The target is a bacterial peptidase of the M15A family, possibly a single domain of the full protein. Its site is made mostly of loops, and the binder is a nanobody.

Target sequence: MFGFGKLDWSDYPNFSADEFACSHCGKNKIKKELLDKLQELRTYLDFSFVISSGYRCSEHPAEIKKNTSGTHTQGIAVDILCRGDKAYKIITNAGDYGFTGIGVKQKGNDRFIHLDIASLSNGKVRPTVWSY

Starting nanobody: QVQLQESGGGLVQAGGSLRLSCAASGSIVEYSMITWYRQAPGKQREWVATMRPGGTIYYASSVEGRFTLSRDNAKNTVYLQMNSLKPEDTAVYYCNLKNENGQYWGQGTQVTVSS

Numbering runs sequentially along each chain, with no antibody scheme. The site includes target residues 18–26, 50–53, 60–61, 81–86 and 109–112. All structures and changes in binding here are predictions, not measurements. Each mutant is built on the best design so far, the incumbent, and compared with it. Mutations are always in the nanobody.

## Mutant 1: Y59I, E100F

Together, Y59I and E100F are predicted to strengthen binding. In CDR3, E100 lay against target C82 and R83, and the phenylalanine also reaches L81 and R111. A ring plausibly suits leucine and the flat faces of arginines. Position 59 in CDR2 only grazes the target either way, while binder R52 gains hydrogen bonds to target S52. Both mutations are kept, though their shares can't be separated.

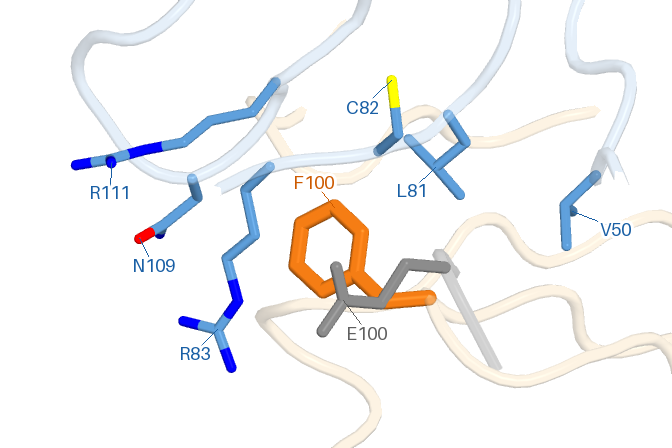
E100F near target L81, C82, R83 and R111, with the old side chain gray, the new one orange and target residues blue. Dashes in these pictures mark polar contacts in a single prediction; the description keeps to bonds found in a majority of the models.

## Mutant 2: Y31N

Y31N in CDR1 is predicted to be harmless, but no better. The tyrosine rests on target N109, and the asparagine hydrogen bonds to it instead, apparently an even trade. Y31 stays.

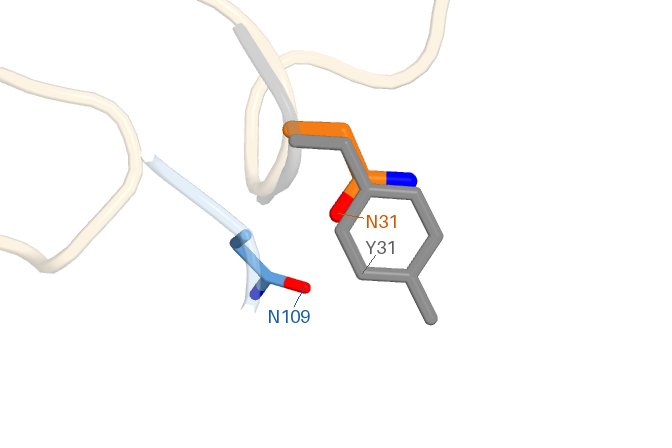
Y31N beside target N109.

## Mutant 3: R52T, F100D

Combining R52T with F100D is expected to hurt badly, and the complex can no longer be modelled reliably. Threonine cannot replace R52's salt bridge to target D110, and aspartate lacks the ring that covered target L81 to R83. Either loss could be responsible.

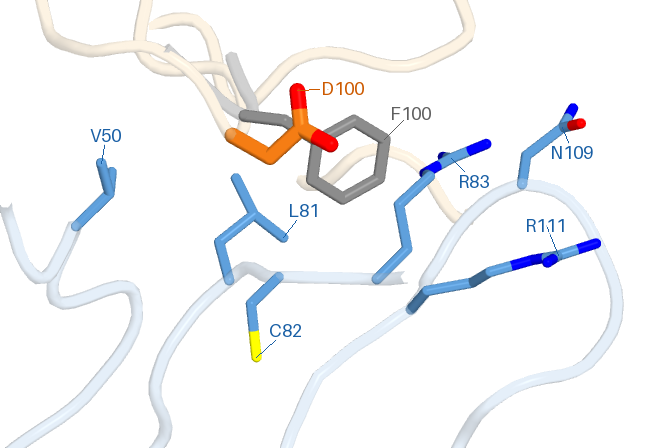
F100D with target L81, C82, R83 and R111.

## Mutant 4: Y31F, P53L, Y58R, G102H

With Y31F, P53L, Y58R and G102H, the design ranks far lower. Previously, Y31 touched target N109, P53 sat on N109 and D110, Y58 lay against H60 and P61, and G102 brushed target V50. No dependable binding geometry emerges, so the new contacts and the culprit are unknown.

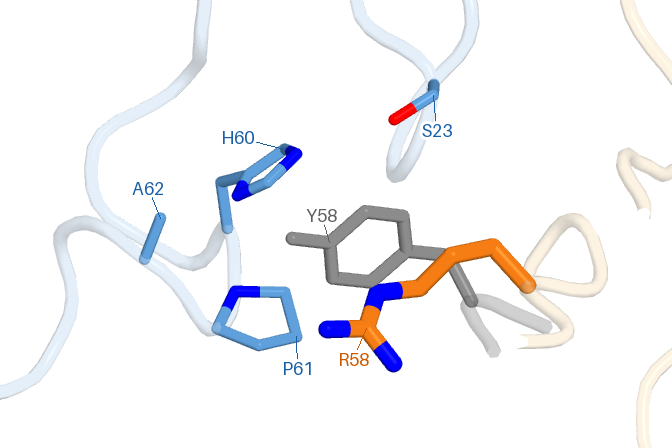
Y58R near target S23, H60 and P61.

## Mutant 5: T50V

T50V in CDR2 is computed to be favorable. The swap replaces a hydroxyl with a methyl, and both residues only skim target S23. Farther away, the backbone of binder F100 gains a hydrogen bond to target K86, so the benefit may come from a small shift in how the nanobody sits. This becomes the incumbent.

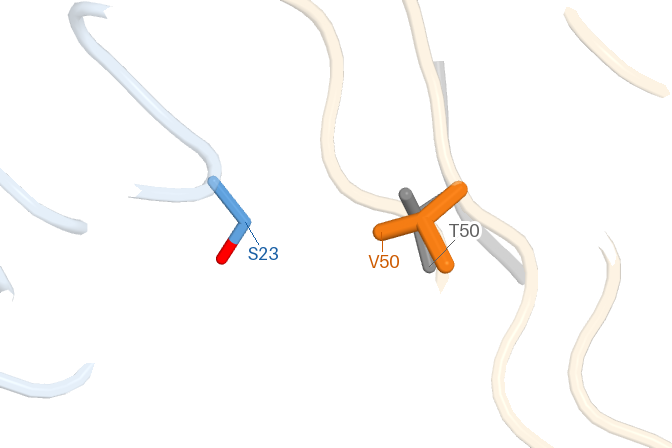
T50V beside target S23.

## Mutant 6: Y31P, P53D, Y58F, I59V

The set Y31P, P53D, Y58F and I59V is predicted to weaken binding sharply. P31 still touches target N109, and V59 stays peripheral. D53 trades packing on target N109 and D110 for a hydrogen bond to N109, perhaps bringing its charge too near D110. F58 keeps target H60 and P61 but loses S23, and the bond to target K86 disappears.

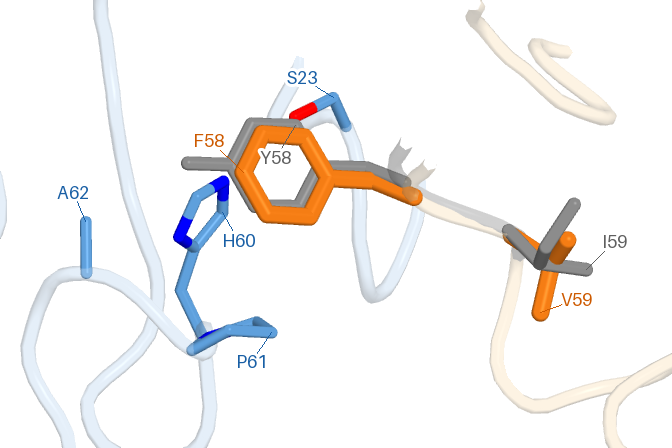
Y58F and I59V with target S23, H60 and P61.

## Mutant 7: V50T, T56I, F100D, Q103D

V50T, T56I, F100D and Q103D together rank lower. Positions 50 and 56 have little or no contact either way. D100 forms a salt bridge with target R83 but gives up the ring's broad packing, and D103 puts a negative charge near target E19. Binder S61 also loses its backbone hydrogen bond to target H24. New bonds from binder E30 to target N109 and binder N101 to target K86 apparently don't compensate.

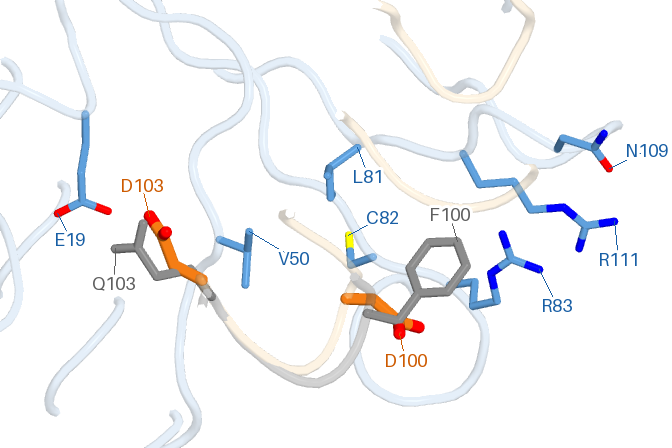
F100D and Q103D with target E19, L81, R83 and R111.

## Mutant 8: P53L

On its own, P53L is computed to be strongly unfavorable. Leucine reaches target L81 and keeps D110, but loses the proline's contact with N109. Binder F100's backbone bond to target K86 goes too, suggesting that the larger side chain nudges this incumbent out of position.

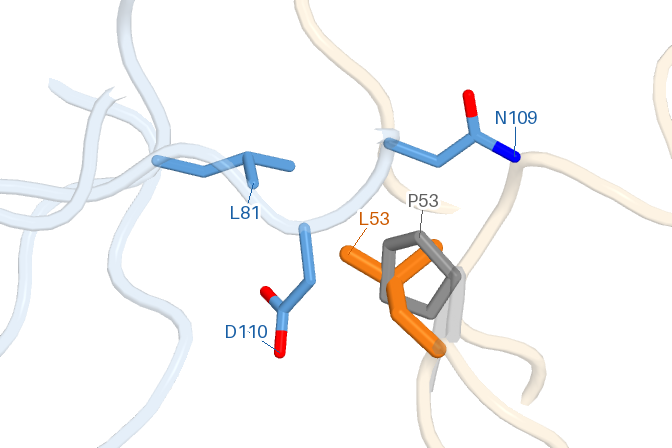
P53L among target L81, N109 and D110.

## Mutant 9: K98R

K98R in CDR3 is expected to help. Both residues lie against target V50 and hydrogen bond to the backbone of target I51, so the contacts don't explain the gain. Arginine's broader, multi-donor tip may simply make that bond more easily. R98 is carried forward.

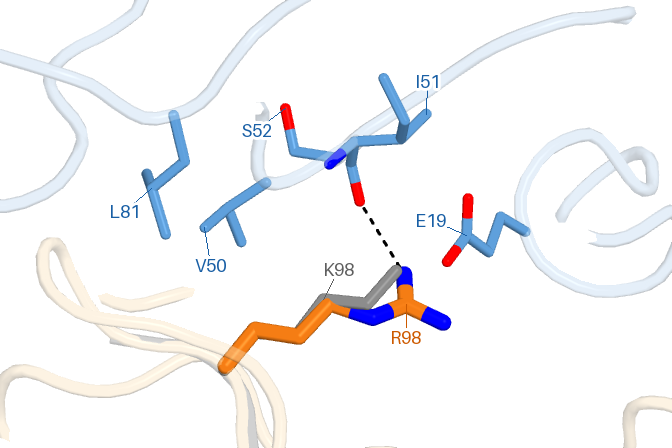
K98R beside target V50 and I51.

## Mutant 10: I28D, V50T, P53L, T56I

The combination of I28D, V50T, P53L and T56I ranks higher. Positions 28 and 56 make no lasting contact before or after, and the restored T50 drifts off target S23. L53 now reaches target L81 while keeping both N109 and D110.

Since P53L alone was very unfavorable, its effect seems to depend on context, whether R98 or the accompanying mutations. No single change can take the credit, and all four enter the incumbent.

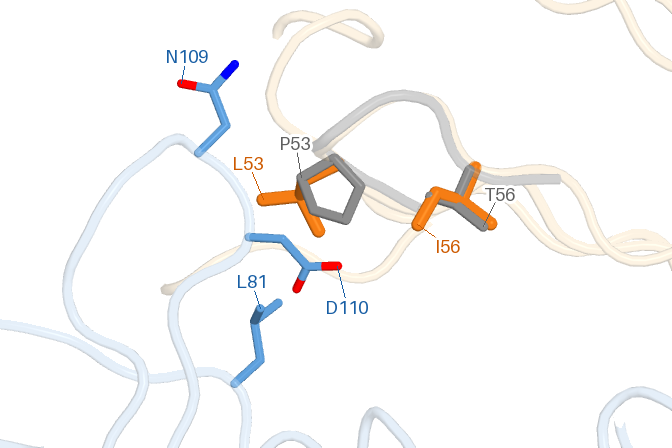
P53L and T56I with target L81, N109 and D110.

## Mutant 11: R52L, G54V, Y58T, F100E

A large loss of binding is predicted for R52L, G54V, Y58T and F100E. L52 forfeits the bonds to target S52 and D110, and E100 gains a salt bridge to target R83 but loses C82 and R111. V54 presses on target D110, while T58 leaves target H60 and bonds to the S23 backbone. Framework hydrogen bonds to target D18 and H24 also vanish, suggesting a disturbance across the interface.

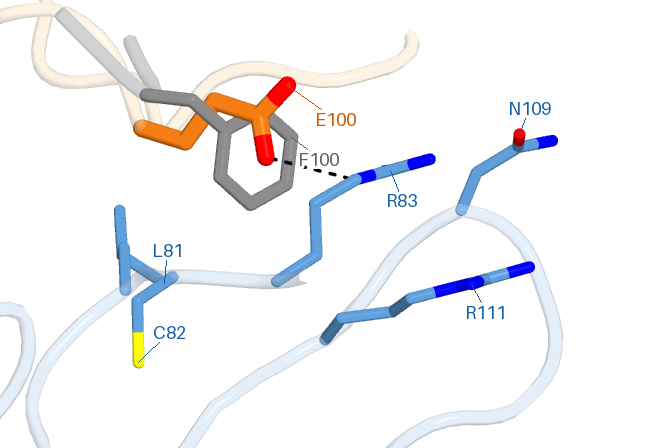
F100E with target L81, C82, R83 and R111.

## Mutant 12: M33S

M33S in CDR1 is predicted to be harmful. Methionine rests on target S52, which the short serine no longer reaches. Binder R52 also loses a hydrogen bond to target S52, and R98 loses its bond to target I51. The methionine therefore seems to support both arginines.

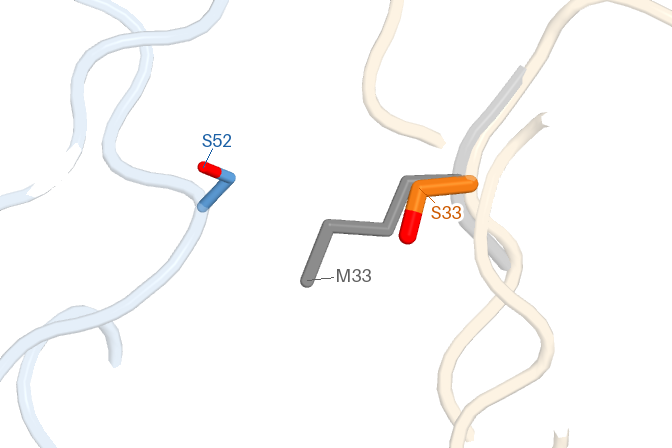
M33S beside target S52.

## Mutant 13: R98Y, Q103H

Pairing R98Y with Q103H sends the design far down the ranking, with no trustworthy model of the complex. R98 had engaged target V50 and I51, whereas Q103 only brushed target E19. That makes the lost arginine the likelier cause, though it isn't isolated.

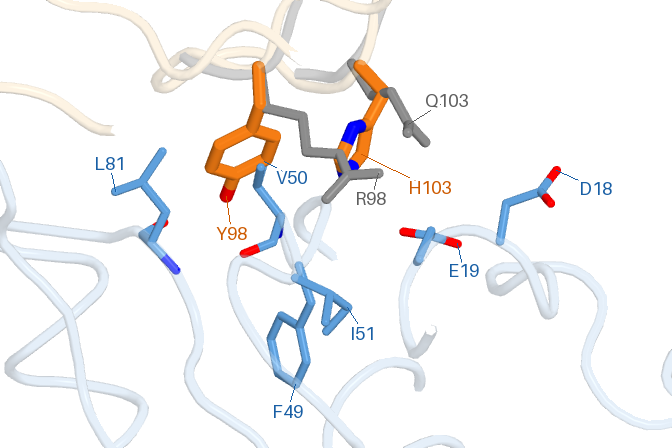
R98Y and Q103H laid onto the earlier design's pose, near target E19, V50 and I51.

## Mutant 14: Y31D, R52S, F100D, G102S

Y31D, R52S, F100D and G102S are expected to hurt a great deal as a group. D31 hydrogen bonds to target N109, and S102, like the glycine, hardly meets target V50. The likelier damage is at binder S52, which lets go of the target, and D100, which keeps only target R83, now with a salt bridge.

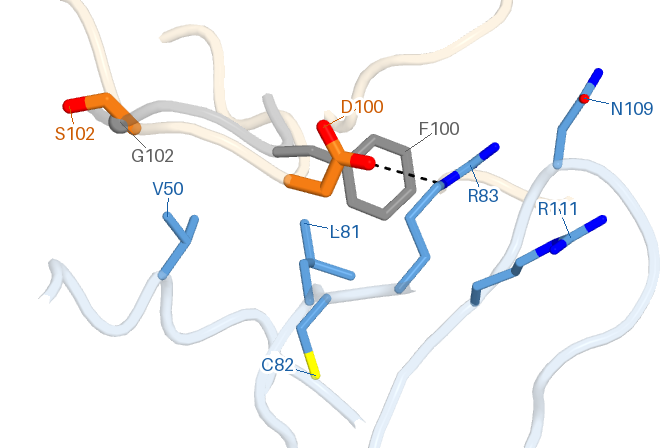
F100D and G102S with target V50, L81, R83 and R111.

## Mutant 15: F100Y

F100Y is computed to be roughly neutral. Tyrosine preserves the ring's contacts and adds hydrogen bonds to the backbone of target N109 and R111. Those may only repay the cost of taking the hydroxyl out of water. F100 stays.

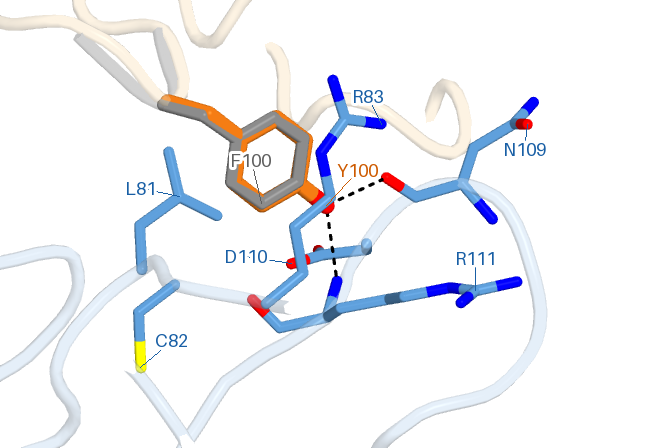
F100Y with target L81, R83, N109 and R111.

## Mutant 16: R98K, N99K

R98K with N99K is predicted to weaken binding greatly. K98 keeps the contacts with target V50 and I51, position 99 still only skims target V50 and L81, and framework W47 slips off target G26. Undoing K98R probably contributes, but these small differences don't explain so large a drop.

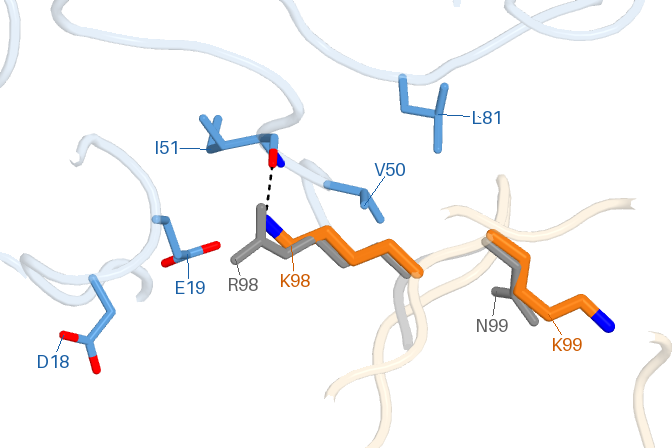
R98K and N99K near target V50, I51 and L81.

## Mutant 17: F100M, Q103K

F100M plus Q103K ranks much lower. Methionine retains target C82, R83 and R111 but loses L81 and the backbone bond to K86. K103 turns a glancing contact with target E19 into a salt bridge, which is not enough to rescue the pair. A flexible chain may be a poor substitute for the ring.

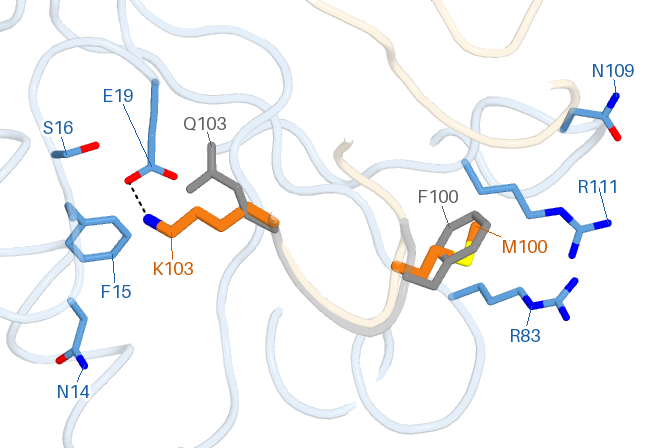
F100M and Q103K with target E19, R83 and R111.

## What the target wants

The best design is mutant 10, which ranks far above the start and has a confidently predicted interface. It carries I28D, P53L, T56I, Y59I, K98R and E100F.

Final nanobody: QVQLQESGGGLVQAGGSLRLSCAASGSDVEYSMITWYRQAPGKQREWVATMRLGGIIYIASSVEGRFTLSRDNAKNTVYLQMNSLKPEDTAVYYCNLRNFNGQYWGQGTQVTVSS

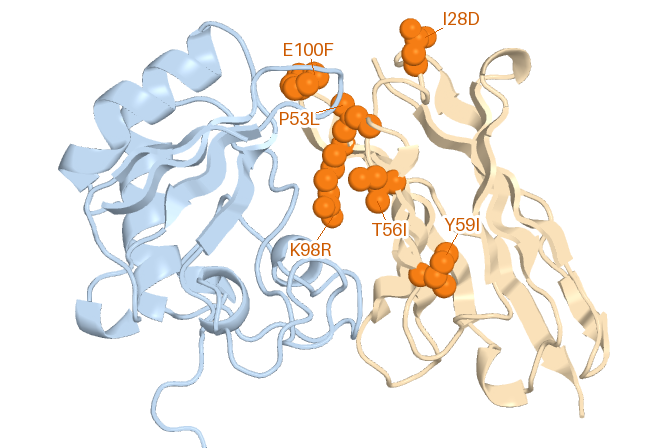
The final complex, with the target pale blue, the nanobody pale orange and side chains that differ from the start as orange spheres.

The predictions favor an aromatic ring, F or Y, at binder position 100, covering target L81, C82, R83 and R111. They favor arginine at 98 against target V50 and I51, arginine at 52 linking target S52 and D110, and methionine at 33 apparently supporting both. The evidence for R52 comes only from combined mutations. Leucine at 53 fits in the final context, where it retains target N109, and position 31 accepts tyrosine or asparagine.

Binder Y58 covers target S23, H60 and P61, and the framework completes the interface: Y37 and R45 engage target D18, W47 lies on S23, H24 and G26, and S61 bonds to the H24 backbone. None of these was mutated alone.

The predictions argue against shortening binder residues 33 or 52, or trading the ring at 100 for an acid, even one that pairs with target R83. Here, a new salt bridge or hydrogen bond is no guarantee of a better design, especially when it comes at the expense of packing.